Student: The target is the DUF5655 domain-containing protein from Bullifex porci: MNNEQAFFQYREWAEDIYNDLKKKLISSFPVVNIRVQKTQITFSNTRVFGCVSFLKVVKKSETRSPYIVLTLGLPYALSSLRVKAMTEPYPGRWTVHIPIFDSKEIAKELLSWIKEAYLFAESK

The starting nanobody, numbered sequentially, is: QVQLVESGGGVVQPGRSLRLSCAASGSISSIVLMGWYRQAPGKQRELVASIFTGDGYTNYADSVKGRFTISRDNSKNTMYLQMNSLKPEDTAVYYCYALTAITLGLRILKAEAYWGQGTQVTVSS

Structure prediction before any mutation:
Amino acid sequence: MNNEQAFFQYREWAEDIYNDLKKKLISSFPVVNIRVQKTQITFSNTRVFGCVSFLKVVKKSETRSPYIVLTLGLPYALSSLRVKAMTEPYPGRWTVHIPIFDSKEIAKELLSWIKEAYLFAESK
Amino acid sequence: QVQLVESGGGVVQPGRSLRLSCAASGSISSIVLMGWYRQAPGKQRELVASIFTGDGYTNYADSVKGRFTISRDNSKNTMYLQMNSLKPEDTAVYYCYALTAITLGLRILKAEAYWGQGTQVTVSS
């Protein structure tokens, strides 16, 4: 069992969503380094541009299904109904949290936000 | 290396329109993304709209969908934001933004972000 498989042990639904995301990242960007940590899987070029985790960002009473969270680093606040939590840990650097309930949600809009985060990480 | 100059801001009544322009100069061939961002007093800077130069894909904040349109005129190196049906909530300083990327093959060697100085839009009766 590799580190990624261990991270998703007993959560095959989440691993399927993650594998689709990973495929799309690798096909969309020339450099995607993947590091599995205790509570998250990070994606980087020269710097971390995003990560996947099981962060709770949607109240249990409001969720329609289980989800994973994609976290992106951006130079601005992102005003979208898909963003469920957002912080500015440093001036001009925003951390936005986006729950993903289904692989179908990994489409052009989300990939464009990931592309912005990817480029922003290279610009730091 | 890239200079961004905004214009077209002003004071208008609710329901009216404005068109913002952002002229880019300098090392403009390396621009891969341009966008409009806004900041109201006491609020954080937020995305309004963005456009990728390669495929022309656009993004919009939910609050402006259907009312604002981003476009780009490659022949003039100018990006526009058409703002229709303006509301008091749209009052902010609007900033032009650009990201550049320099590559070797598929690898990104350098990426840089540039901000304009901003243009005020005020929507009030």
């Amino acid at each position: 069992m590799n580190n990624e498989q261990a991270f998703f042990q007993y959560r095959e639904w989440a691993e399927d969503i993650y594998n689709d995301l990973k495929k799309k990242l690798i096909s969309s960007f020339p450099v995607v380094n993947i590091r599995v940590q205790k509570t998250q899987i990070t994606f980087s070029n020269t710097r971390v541009f995003g990560c996947v985790s099981f962060l709770k960002v949607v109240k249990k009473s409001e969720t329609r299904s289980p989800y994973i969270v994609l976290t992106l680093g951006l130079p601005y606040a992102l005003s979208s109904l898909r963003v469920k939590a957002m912080t500015e840990p440093y001036p001009g650097r925003w951390t936005v949290h986006i729950p993903i309930f289904d692989s179908k949600e990994i489409a052009k809009e989300l990939l464009s936000w990931i592309k912005e985060a990817y480029l922003f990480a290279e610009s730091k | 290396q890239v200079q961004l100059v905004e214009s077209g801001g002003g004071v208008v009544q609710p329901g009216r329109s404005l068109r913002l322009s952002c002229a880019a100069s300098g090392s403009i061939s390396s621009i891969v993304l341009m966008g409009w961002y806004r900041q109201a007093p006491g609020k954080q800077r937020e995305l309004v709209a963005s456009i990728f130069t390669g495929d022309g894909y656009t993004n919009y904040a939910d609050s402006v969908k259907g009312r604002f349109t981003i476009s780009r005129d490659n022949s003039k190196n100018t990006m526009y934001l058409q703002m229709n049906s303006l509301k008091p909530e749209d009052t902010a300083v609007y900033y032009c933004y650009a990201l550049t990327a320099i590559t070797l093959g598929l690898r990104i060697l350098k990426a840089e972000a540039y901000w304009g100085q901003g243009t005020q839009v005020t929507v009030s009766s």

Tutor: All structures and binding effects here are computed predictions, not experimental findings.

Student: Should Y to F at position 57 and T to R at 103 go into affinity maturation?

Tutor: No; they are predicted to undermine binding. The binder's Y57, in CDR2, lies against target K108, E109 and S112 and hydrogen-bonds to E109's backbone. Phenylalanine lacks the hydroxyl, but R103 adds charge to CDR3, and with no reliable pose, either could be responsible.

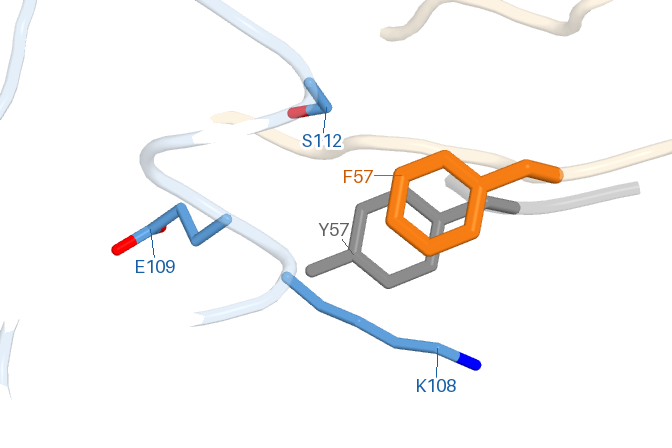
Y to F at 57 beside target K108, E109 and S112, with old side chains gray, new orange and target residues blue. The close-ups each come from a single predicted structure, whose polar contacts are dashed; the text goes by what most predictions agree on, which may be fewer bonds.

Student: Do L to R at position 33, F to L at 52 and Y to H at 57 push affinity up or down?

Tutor: Down, in the prediction. The binder's L33, in CDR1, contacts target E116, and its F52 covers target S112 and K115. The new pose is uncertain, but shrinking two aromatics may leave this helix poorly covered.

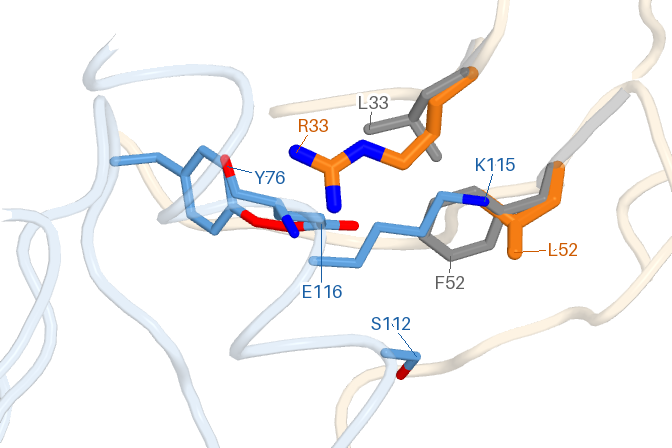
L to R at 33 and F to L at 52, overlaid on the earlier pose, with target Y76, S112, K115 and E116.

Student: Do Y to K at position 57 and L to G at 106 hurt or help?

Tutor: They hurt predicted binding, leaving no dependable pose. Lysine could be repelled by target K108, and glycine removes the CDR3 side chain resting on target P30.

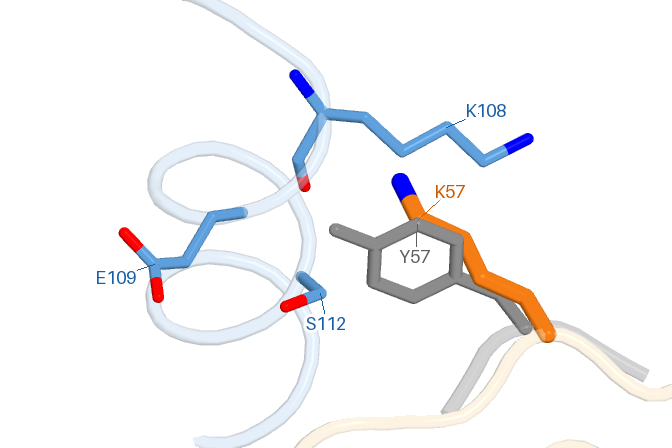
Y to K at 57, overlaid on the earlier pose, with target K108, E109 and S112.

Student: Is the interaction reinforced by D to E at position 55, Y to S at 57 and L to I at 106?

Tutor: Yes, it is predicted to be, and this becomes the reference. The binder's D55 only grazed target K108, whereas the longer E55 forms a salt bridge with target K115. I106 keeps the contact with target P30. The bridge may outweigh the costs: S57 hardly reaches target S112, binder F52 loses that residue, and binder D62 nears the like-charged target E109.

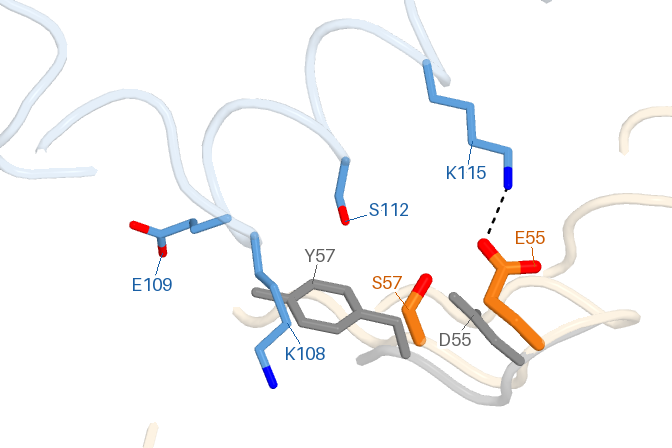
Y to S at 57 and D to E at 55, with target K108, E109, S112 and K115.

Student: What do I to V at position 106 and E to Q at 112 do to affinity?

Tutor: They reduce predicted affinity. The shorter valine may reach target P30 less well, while glutamine removes a binder charge that only brushed target S123. No trustworthy pose emerges to check this.

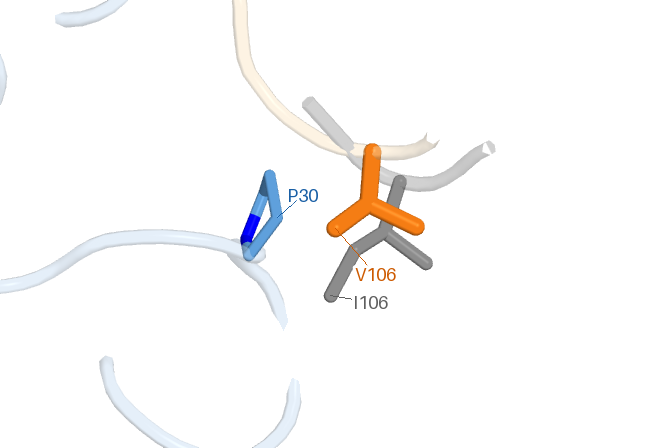
I to V at 106, with target P30.

Student: What's the verdict on F to R at position 52, I to P at 106 and A to Y at 113?

Tutor: Unfavorable: much weaker predicted binding, with the pose unresolved. Arginine puts a positive charge where the binder's F52 met target K115. Proline may distort CDR3, and tyrosine adds bulk near target S123.

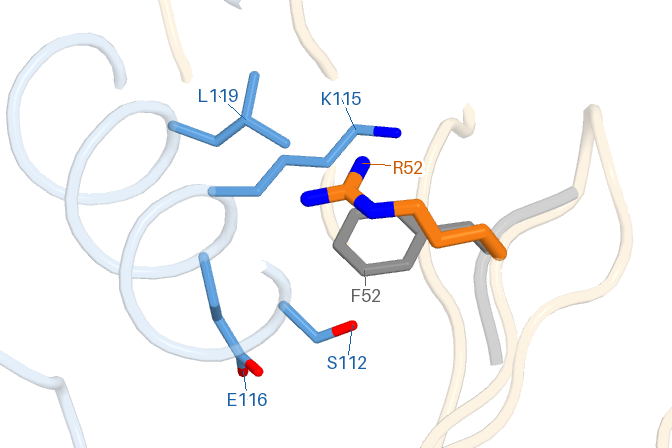
F to R at 52, overlaid on the earlier pose, with target S112, K115, E116 and L119.

Student: Should S to F at position 57 and L to F at 99 go forward?

Tutor: Yes; they boost modelled binding and give the new reference. F57 regains contact with target K108 and S112, so the starting hydroxyl seems dispensable. In CDR3, L99 only skimmed target L119 and S123; F99 sits against both and F120, plausibly burying more hydrophobic surface. Binder L33 also gains target L119, and binder R45 gains target Y76 and W94, though binder Y37 loses Y76.

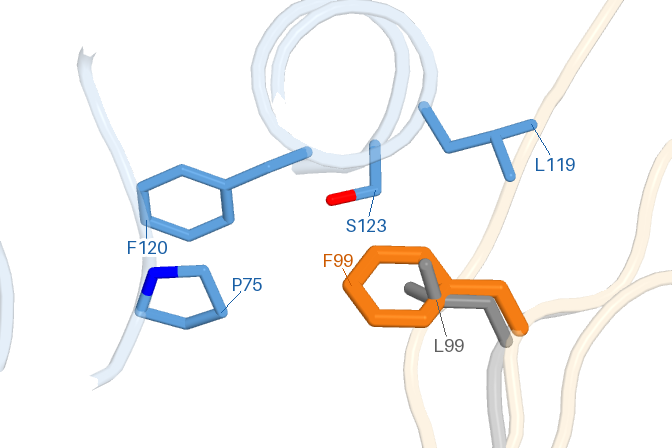
L to F at 99, with target P75, L119, F120 and S123.

Student: Which way do R to E at position 107 and A to P at 111 move affinity?

Tutor: Far down, by prediction. The binder's R107 leans on target V31, and its A111 on target E122 and S123. Reversing a charge or stiffening the backbone could unsettle CDR3, though the resulting placement is unclear.

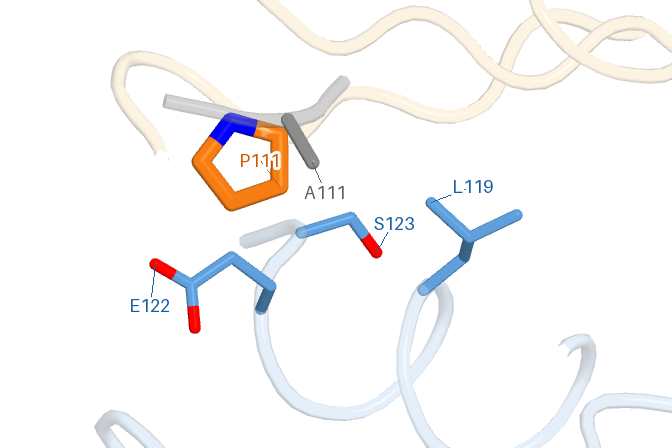
A to P at 111, overlaid on the earlier pose, with target L119, E122 and S123.

Student: Say whether F to Y at position 52 and F to L at 99 hurt or help.

Tutor: They hurt predicted binding greatly, and the pose is unreliable. Leucine gives up the ring against target L119, F120 and S123, while tyrosine's hydroxyl might fit poorly near target S112 and K115.

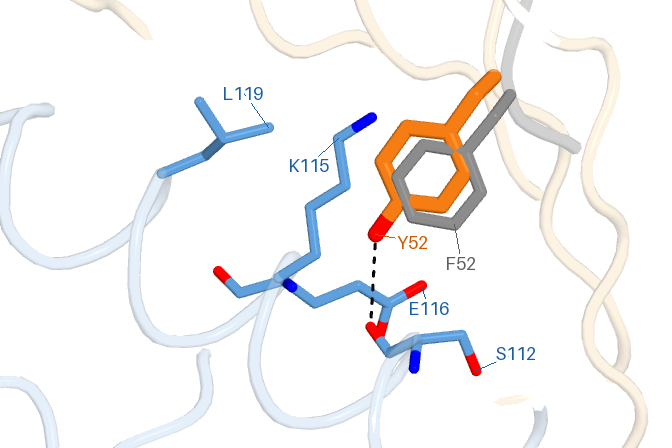
F to Y at 52, with target S112, K115, E116 and L119.

Student: Are F to L at position 99 and I to K at 106 likely to reinforce the interaction?

Tutor: No, they are expected to undermine it badly, without a credible pose. The same ring goes, and lysine brings charge to the nonpolar target P30. Both substitutions could contribute.

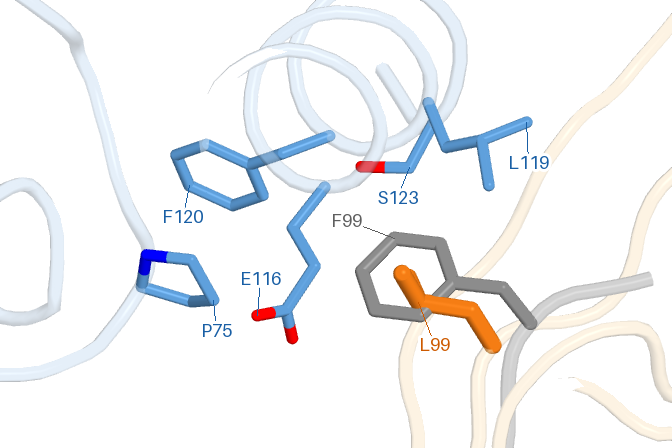
F to L at 99, with target P75, E116, L119, F120 and S123.

Student: How do L to V at position 33, Y to Q at 97 and A to S at 111 affect affinity?

Tutor: They sharply reduce computed affinity. The binder's Y97 lies against target Y76 and hydrogen-bonds to it and target E116, a combination glutamine may not reproduce. Valine shortens the reach toward target L119, and serine adds polarity by target E122. The new geometry is uncertain.

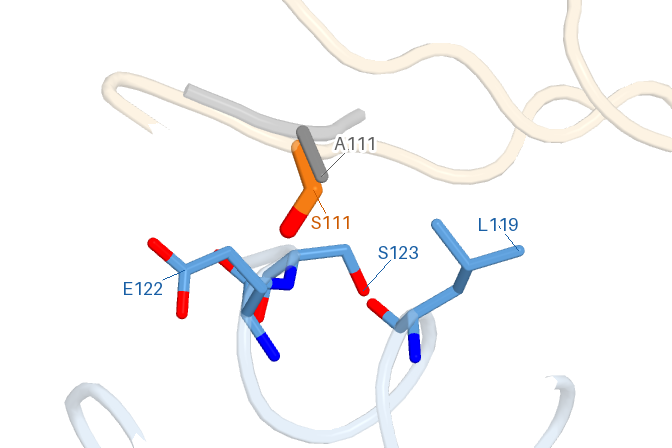
A to S at 111, overlaid on the earlier pose, with target L119, E122 and S123.

Student: And the verdict on F to R at position 52, I to E at 106 and A to Y at 113?

Tutor: Unfavorable: far weaker predicted binding, with no settled pose. Glutamate seems ill suited to target P30, but the other two substitutions also accompanied proline at 106, so they may be the problem.

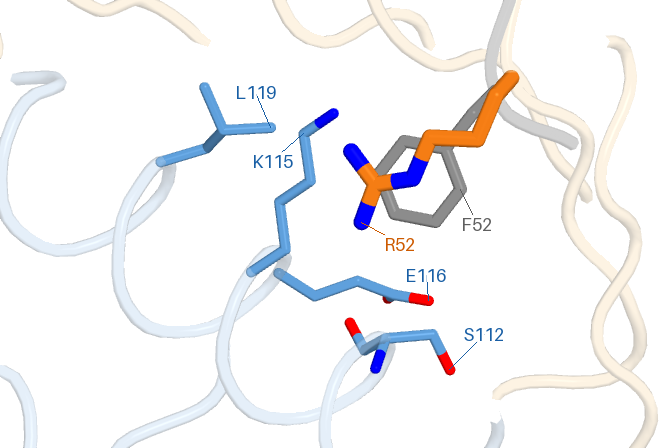
F to R at 52, overlaid on the earlier pose, with target S112, K115, E116 and L119.

Student: Should E to D at position 55 and T to E at 103 be adopted?

Tutor: Yes; predicted binding improves greatly, making this the reference. The restored D55 bridges to target K108 instead of K115, and binder D62 no longer sits near target E109, perhaps easing repulsion. Neither threonine nor glutamate at 103 holds a lasting target contact, so contacts cannot explain any contribution there.

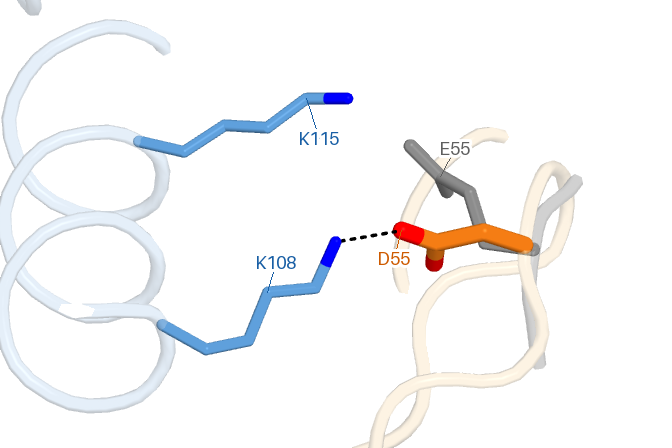
E to D at 55, with target K108 and K115.

Student: Do L to R at position 33 and D to E at 55 send affinity up or down?

Tutor: Steeply down, as modelled, with the pose in doubt. Arginine could pair with target E116 but replaces leucine's hydrophobic contact with target L119. Glutamate may disturb the bridge to target K108, although earlier references carried it.

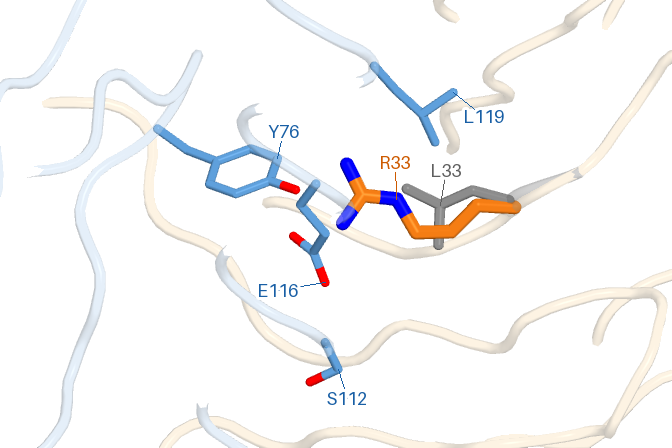
L to R at 33, overlaid on the earlier pose, with target Y76, S112, E116 and L119.

Student: Does binding gain or suffer from F to N at position 99, I to N at 106 and E to N at 112?

Tutor: It is predicted to suffer heavily, and no clear pose remains. Small, polar asparagines probably cover target L119, F120 and P30 poorly; the change near target S123 is harder to judge.

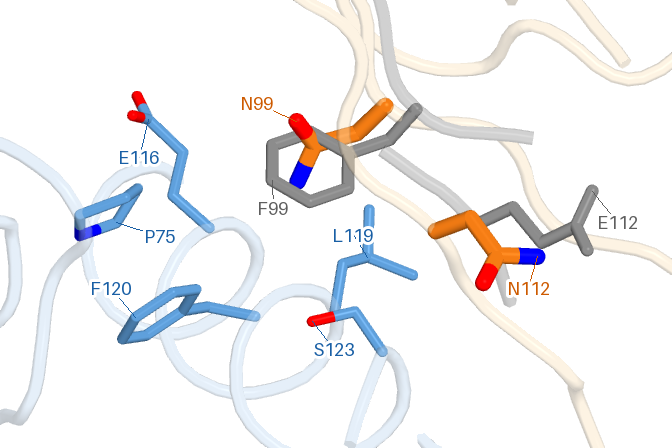
F to N at 99 and E to N at 112, with target P75, E116, L119, F120 and S123.

Student: Which design comes out best?

Tutor: The one adding F57, F99, E103 and I106 to the start, with far better predicted binding and a confidently modelled interface: QVQLVESGGGVVQPGRSLRLSCAASGSISSIVLMGWYRQAPGKQRELVASIFTGDGFTNYADSVKGRFTISRDNSKNTMYLQMNSLKPEDTAVYYCYAFTAIELGIRILKAEAYWGQGTQVTVSS

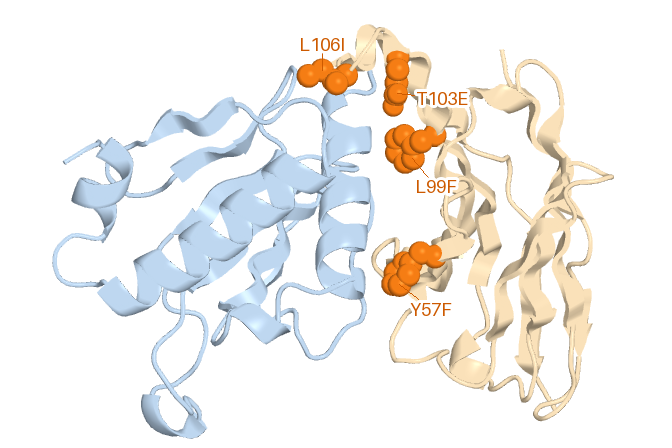
The final complex, target pale blue and binder pale orange, with side chains that differ from the start as orange spheres.

Student: What does this target want from a binder?

Tutor: The predictions favor hydrophobic cover along its helix: binder F52 and F57 over target K108 to K115, and binder L33 and F99 around target L119. Polar partners complete this, with binder D55 and K65 pairing with target K108 and E109, and binder S50 and N59 hydrogen-bonding to target E116.

They also favor isoleucine at binder 106 against target P30, tyrosine at binder 97 against target Y76, and retaining the backbone hydrogen bonds from framework R45, L47 and D62 to target A77 and S79.

They disfavor arginine at binder 33 or 52, smaller residues at 99, charge at 106 and proline at 106 or 111. Every substitution came with others, so each preference remains an inference.